# A nanobody against the uDENN domain of mouse C9orf72

The surface covered by this nanobody lay on the uDENN domain of the mouse guanine nucleotide exchange factor C9orf72 homolog. It comprised a largely hydrophobic strand, the loop following it, and a helical stretch mixing leucines with polar side chains. Nothing was tested at the bench: all structures and effects on binding were a model's predictions.

Target sequence: SPLLAATFAYWDNILGPRVRHIWAPKTDQVLLSDGEITFLANHTLNGEILRNAESGAIDVKFFVLSEKGVIIVSLIFDGNWNGDRSTYGLSIILPQTELSFYLPLHRVCVDRLTHIIRKGRIWMHKERQENVQKIVLEGTERMEDQGQSIIPMLTGEVIPVMELLASMKSHS

Starting nanobody: QLQLVESGGGLVQAGGSLRLSCTASGSTIVMGWFRQGPGKEREFVAYINVGDGSTYYADSVKGRFTISRDNAKNTLYLQMNSLKSEDTAVYYCAAIDKRDLSNLVWGKGTRVTVSS

Co-folded model of the target and the binder:
């Protein structure tokens, strides 16, 4: 795979940037540790804490970190996907040497990641609506804000993008 | 929208040299050259990171081609030395627009023909 990782990260109001999940390709040659990936993903959220939540906008960031030998493409958006309203980042991390392969695909990748975020918003709205209905129908007064994780839904969308890129690289 | 205008293509004998130019109408973060030869798919040639000047080359051009940039003129260059017939192609400038990071912008290309 041309990717080092894909990540889902968020801004924690107390702890600052945190990585919620890392999707790494299966390979015998791990070039970056989970700690290194976490540091890079957290970098994408620095300075993003003040986003306008009402817009629903998705910002695209493109980081070329030559000293680390990587590029990071990040989609930054607001949401309430981790129990609290916050700023989130869905990112892909590539070696800088893969930029030649990646550049012609940049728009397609951004479009695919954008679609994933939009699907995630629909999924979260449906999940919260079902929790409210459960409270009304069953008489419980508690909401299960953390009862259903979005990570399996995101995994089902992110892995195919990673596999598509790997397939396209093997045929180039 | 960002516009990229290439120039400097032409006919040259094998072993000769050419310098291509690409002028960008706005700020960029990555600029590079791609080429498409007769009957071939478009292939990467070189890129430069606008911020720190770091460069990367396809193996087929290493040691013969040099990418550079004049920040004041917002112009990307490709110095092509020791040209070979397989370097015959339309050369395209490409860049990521600093104001629209979702998109890669392409120039219209400049033709290079290397004769034996």
């Amino acid at each position: 795979s041309p990717l080092l990782a894909a990540t889902f990260a968020y801004w924690d109001n107390i702890l600052g940037p945190r990585v919620r999940h890392i999707w790494a390709p299966k390979t015998d040659q791990v070039l970056l540790s989970d700690g290194e990936i976490t540091f890079l993903a957290n970098h994408t959220l620095n300075g993003e804490i003040l986003r306008n939540a009402e817009s629903g906008a998705i910002d695209v960031k493109f980081f070329v970190l030559s000293e680390k030998g990587v590029i990071i493409v990040s989609l930054i958006f607001d949401g309430n996907w981790n129990g609290d309203r916050s700023t989130y980042g869905l990112s892909i991390i590539l070696p800088q040497t893969e930029l030649s392969f990646y550049l012609p695909l940049h728009r397609v990748c951004v479009d695919r990641l954008t679609h994933i975020i939009r699907k995630g918003r629909i999924w979260m709205h449906k999940e919260r609506q079902e929790n409210v209905q459960k409270i009304v129908l069953e008489g419980t007064e508690r909401m299960e804000d953390q009862g259903q994780s979005i990570i399996p839904m995101l995994t089902g969308e992110v892995i195919p993008v990673m596999e598509l890129l790997a397939s396209m690289k093997s045929h180039s | 929208q960002l516009q990229l205008v290439e120039s400097g293509g032409g006919l040259v004998q094998a072993g000769g040299s050419l310098r291509l130019s690409c002028t960008a109408s706005g700020s960029t973060i990555v600029m590079g050259w791609f080429r498409q030869g007769p009957g071939k798919e478009r292939e990467f040639v070189a890129y430069i990171n606008v911020g720190d000047g770091s460069t990367y080359y396809a193996d087929s051009v290493k040691g013969r081609f040099t990418i550079s940039r004049d920040n004041a003129k917002n112009t990307l260059y490709l110095q092509m030395n020791s040209l070979k017939s397989e370097d015959t192609a339309v050369y395209y400038c490409a860049a990521i627009d600093k104001r629209d990071l979702s998109n890669l912008v392409w120039g219209k290309g400049t033709r290079v023909t290397v004769s034996s």

Numbering runs sequentially along each chain, not by an antibody scheme. Initially, the binder's third variable loop, CDR3, reached target strand residues V60 to F62 and helical residues L103 and H106. CDR2 met target V64 and S66, while CDR1 and framework aromatics added packing.

## CDR3 and the loop at target S66

I96V shortened a CDR3 side chain that rested against target F62, L103 and H106. Predicted binding was weaker than for the starting design. The nanobody sat differently, with its valine against target S100, suggesting that isoleucine's extra carbon helped seat the loop.

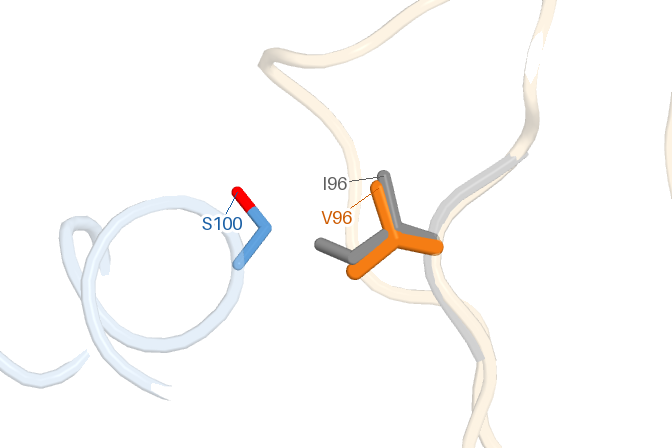
I96V near target S100, with the old binder overlaid on the new pose (old side chain gray, new orange, target blue). These views use one predicted model apiece and draw its polar contacts as dashes; the text follows the consensus of the predictions, so the two can differ.

S102L replaced a small CDR3 residue touching target V60. The predicted effect was strongly negative, and no reliable binding orientation emerged. Leucine's branched, nonpolar side chain may have fitted poorly, but there were no dependable contacts to confirm this.

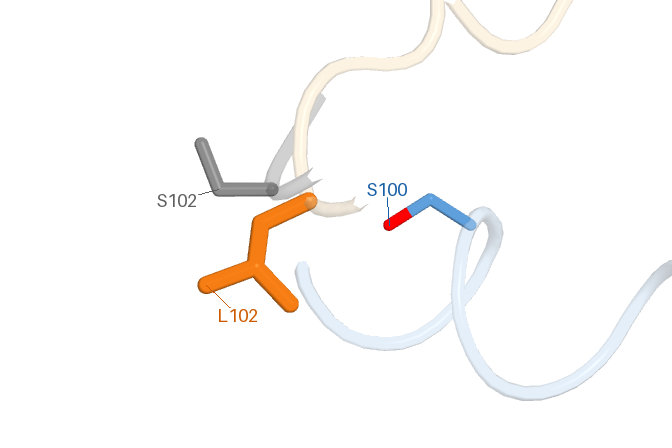
S102L and target S100, with the old binder overlaid on the new pose.

N103Q lengthened a CDR3 amide that only grazed target H106 and R107. This design was expected to be a weaker binder. Glutamine hydrogen-bonded to R107, but contacts with target F62, S66 and L99 were lost elsewhere, perhaps outweighing the gain.

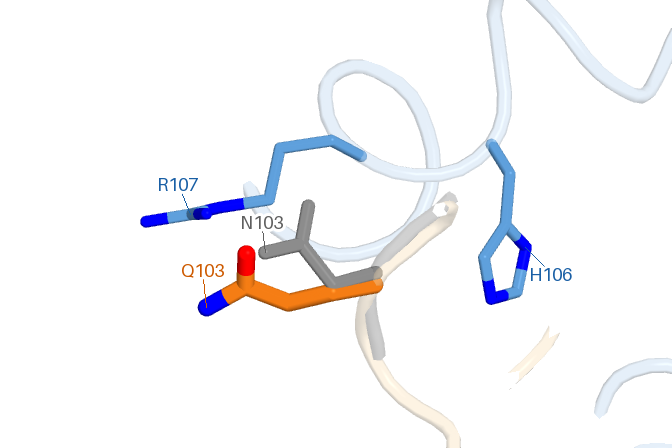
N103Q beside target H106 and R107.

In CDR2, D52T exchanged an aspartate that hydrogen-bonded to target S66. Predicted binding was much weaker, and the nanobody could not be placed with confidence. Neutral, beta-branched threonine may have been a poor substitute for the carboxylate.

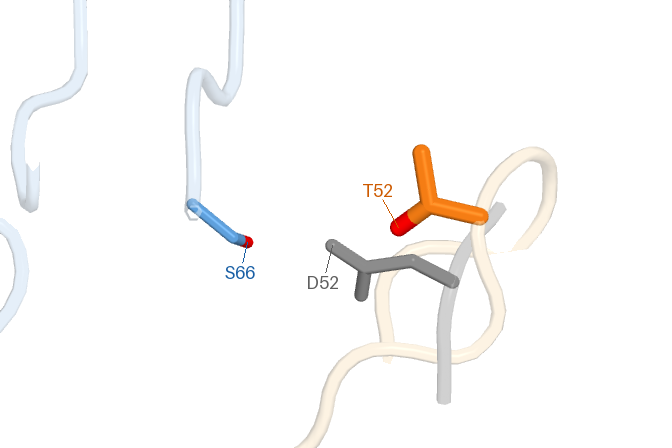
D52T beside target S66.

N103D put a negative charge where the binder's asparagine brushed target H106 and R107. Predicted binding was essentially unchanged, so the starting design remained the current lead. Aspartate formed a salt bridge with R107 while packing shifted elsewhere. The cost of stripping water from both charges may have offset their attraction.

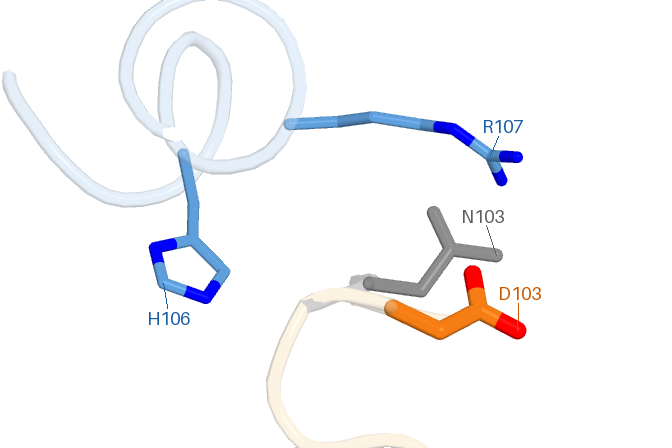
N103D with target H106 and R107.

## The target's strand and neighboring helices

L101S removed a CDR3 leucine that lay against target V60, K61 and F62 and hydrogen-bonded through its backbone to H106. The mutation was computed to be highly favorable, and this design became the current lead. Serine kept all but the F62 contact. The contacts alone did not explain the gain, though leucine may have crowded the strand.

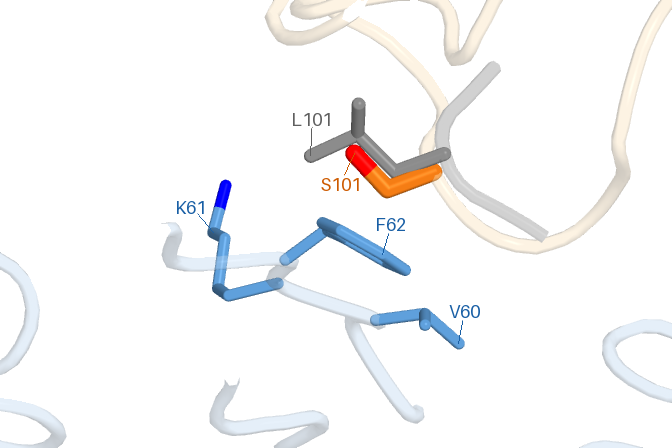
L101S against target V60, K61 and F62.

S101W placed an indole where that serine met target V60, K61 and H106. Predicted binding was far weaker, with no trustworthy arrangement of the complex. Like leucine, tryptophan may have brought more hydrophobic bulk than the site could accept.

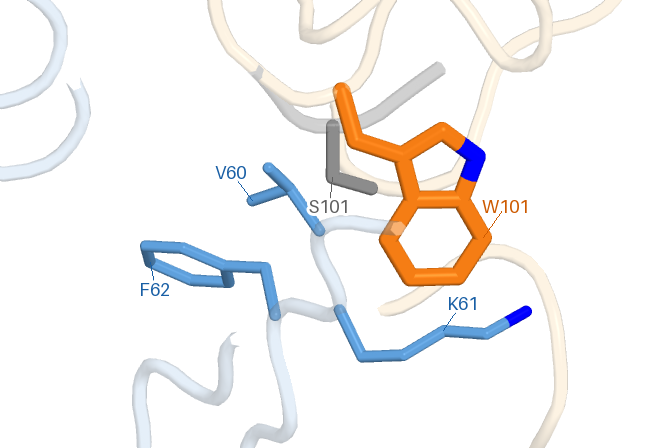
S101W against target V60, K61 and F62.

Y47V, at the edge of CDR2, replaced a tyrosine that touched target L99 and hydrogen-bonded to the backbone of Q96. The predicted effect was about neutral. Valine kept L99 but lost the bond, possibly compensated by other binder residues settling against target S66, L99 and L103.

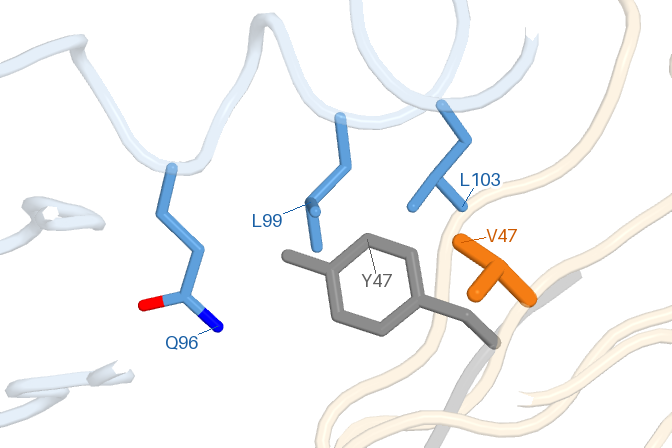
Y47V among target Q96, L99 and L103.

N103S shortened the CDR3 asparagine, which in the current lead leaned on target R107. The change was computed to be unfavorable. Serine still touched R107, but binder Y47 traded target Q96 and L99 for L103, so the cost may have been indirect.

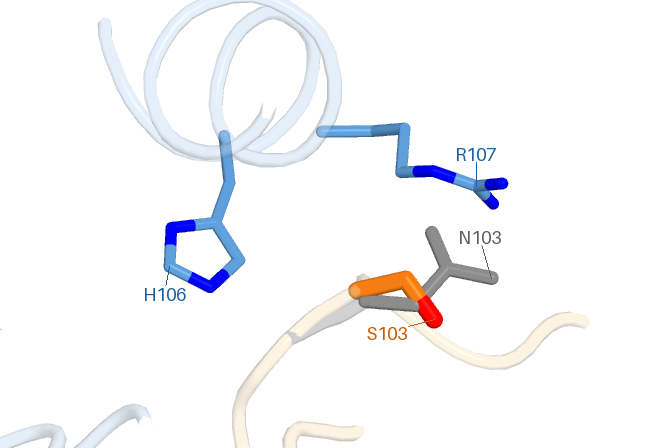
N103S near target H106 and R107.

S101Q lengthened the binder serine lying against target V60 and K61. Predicted binding was slightly stronger, making this the current lead. Glutamine retained that packing and the backbone bond to target H106, and added a hydrogen bond to the backbone of target F62. A flexible chain with a polar tip plausibly suited the strand's available backbone groups.

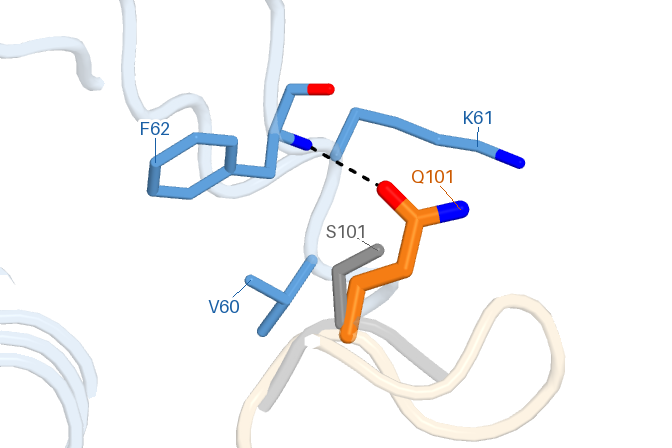
S101Q alongside target V60, K61 and F62.

N49F replaced a CDR2 asparagine that touched target V64 and hydrogen-bonded to its backbone. The design was expected to bind about as well as the current lead. The ring reached target V64, I71, Q96 and L99, but binder Y47 and S54 lost hydrogen bonds, which may have cancelled the added packing.

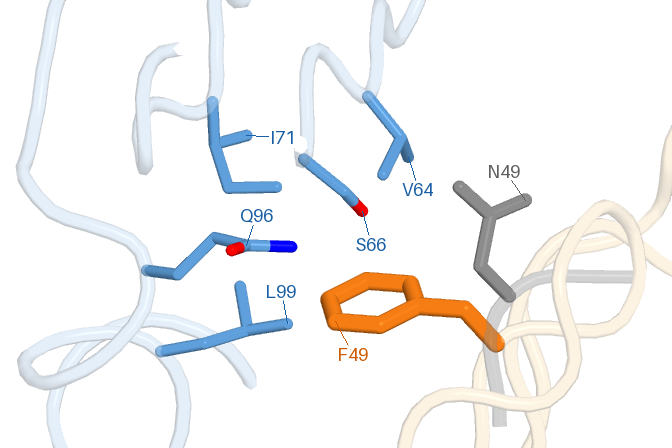
N49F among target V64, S66, I71, Q96 and L99.

S102H introduced an imidazole where the binder's serine contacted target V60 and V110. Predicted binding hardly moved. Histidine kept V60 and hydrogen-bonded to the backbone of target I58, while some helix contacts disappeared. Size alone therefore seemed unlikely to explain the leucine result here, and polarity may have mattered more.

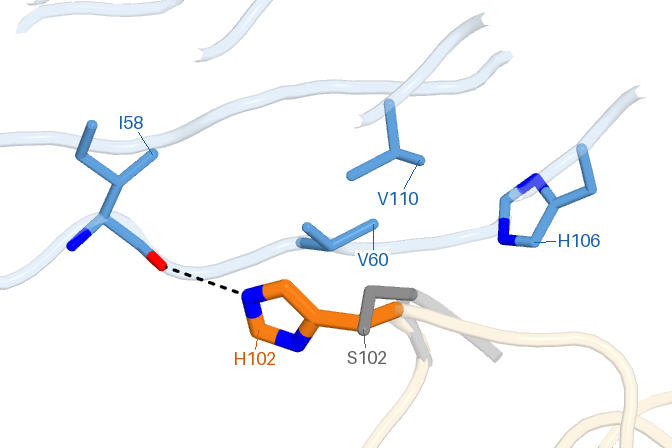
S102H with target I58, V60, H106 and V110.

## The CDR2 edge and the flanks of CDR3

D52Y altered the CDR2 aspartate, by now only skimming target S66. The predicted effect was negative. Tyrosine lay against S66, but binder F34, Y47 and Q101 each lost a contact. Together with D52T, this suggested that aspartate helped position the loop in a way neither replacement could.

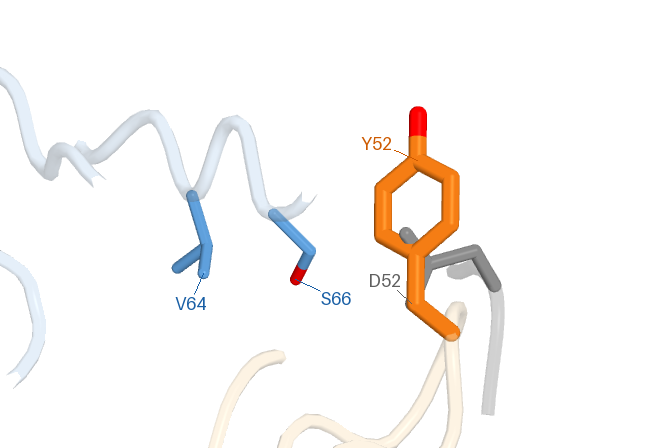
D52Y near target V64 and S66.

D97S removed a CDR3 charge that had no persistent contact with the target. The mutation was computed to be roughly neutral. Serine found no stable partner either, consistent with a position contributing little to the interface.

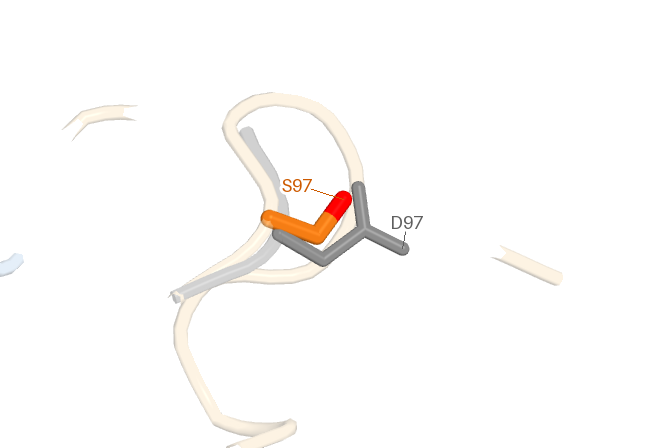
D97S, with no target residue near enough to draw.

Y56S took away a ring flanking CDR2 that rested on target T97. This design was expected to be a slightly stronger binder and became the current lead, retaining Q101. Serine made no lasting contact, and CDR3 lost packing against target K61 and V110, so the contacts left the small gain unexplained.

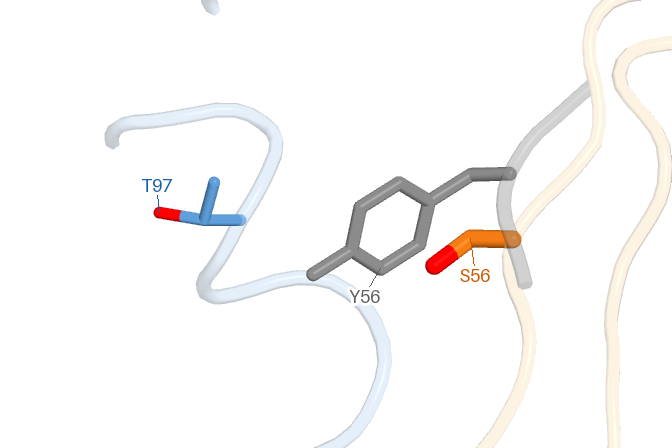
Y56S near target T97.

I96W enlarged the CDR3 isoleucine lying against target L103 and H106. The change was computed to be highly unfavorable, and the binding orientation became uncertain. Given the earlier valine result, the space seemed matched to isoleucine, with tryptophan probably overfilling it.

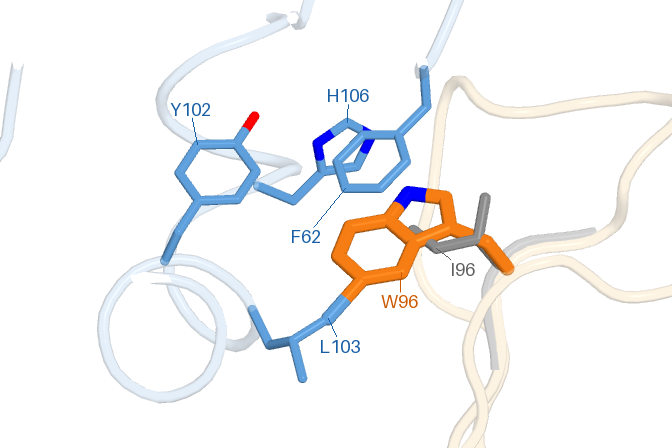
I96W among target F62, Y102, L103 and H106.

N49T changed the CDR2 asparagine, which now touched target V64 and hydrogen-bonded to S66. Predicted binding stayed about level. Threonine kept only V64, while CDR1 gained packing against target F62 and L103. As with phenylalanine, the asparagine's hydrogen bond appeared replaceable.

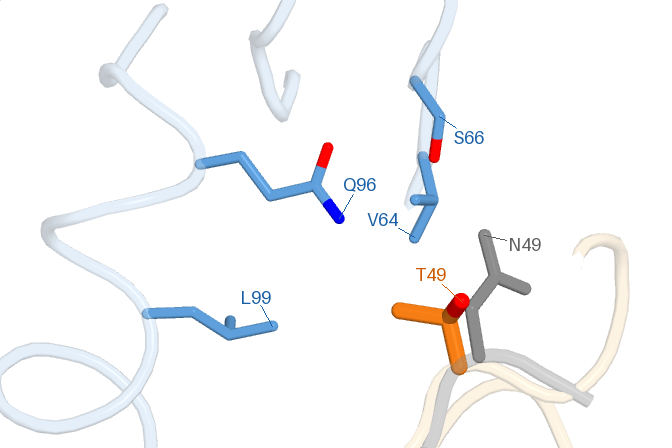
N49T with target V64, S66, Q96 and L99.

S54L removed a CDR2 hydroxyl that hydrogen-bonded to target S66. The predicted effect was negligible. Leucine made only glancing contact with target S66 and Q96. The lost bond may have mattered little because binder N49 and D52 also engaged S66.

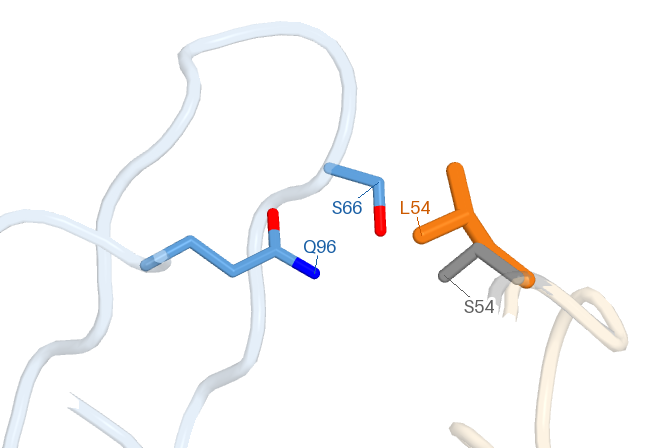
S54L near target S66 and Q96.

N103H swapped the CDR3 amide resting on target R107 for a ring. Predicted binding was much the same, and histidine kept that contact. Asparagine, aspartate and histidine all carry a flat polar group at the same distance from the backbone, which may have set them apart from glutamine and serine.

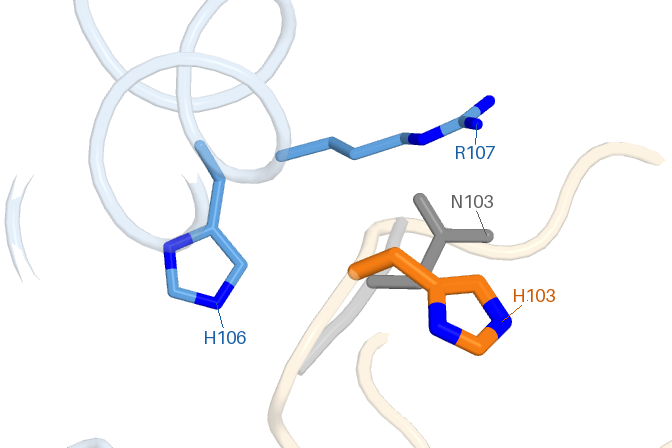
N103H beside target H106 and R107.

## The whole interface

The best design overall was Y56S+L101Q, with far stronger predicted binding than the start and a confidently modelled interface. The large step was L101S, and S101Q and Y56S each added a little.

Final nanobody: QLQLVESGGGLVQAGGSLRLSCTASGSTIVMGWFRQGPGKEREFVAYINVGDGSTSYADSVKGRFTISRDNAKNTLYLQMNSLKSEDTAVYYCAAIDKRDQSNLVWGKGTRVTVSS

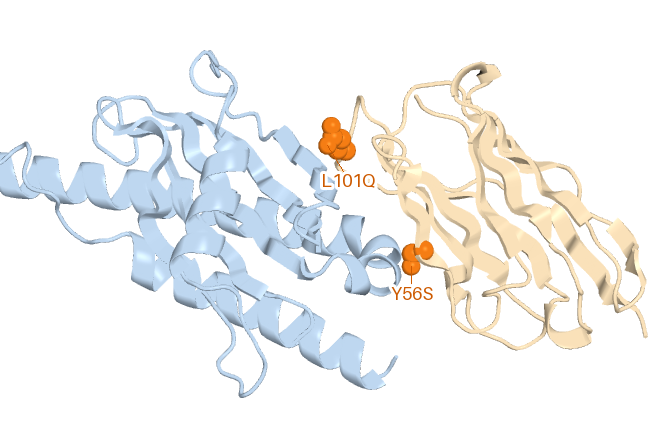
The final complex, with the target pale blue, the binder pale orange and the Y56S+L101Q side chains as orange spheres.

The predictions favored a CDR3 bridging the target's strand and helical surface. Binder position 101 did best with a polar residue, especially a glutamine reaching the backbone of target F62. Position 96 favored isoleucine against target L103 and H106, 102 accepted serine or histidine beside target V60, and 103 accepted asparagine, aspartate or histidine beside target R107. In CDR2, aspartate was preferred at 52, facing target S66.

Binder positions 47, 49, 54 and 97 tolerated the substitutions tried, and 56 needed no ring. Binder F34, F44 and L104 covered the helical surface but were never varied, so their preferences remained unknown. The predictions argued against bulky hydrophobes at 101, leucine at 102, glutamine or serine at 103, threonine or tyrosine at 52, and either valine or tryptophan at 96. An added hydrogen bond, salt bridge or patch of packing was not in itself enough to strengthen predicted binding.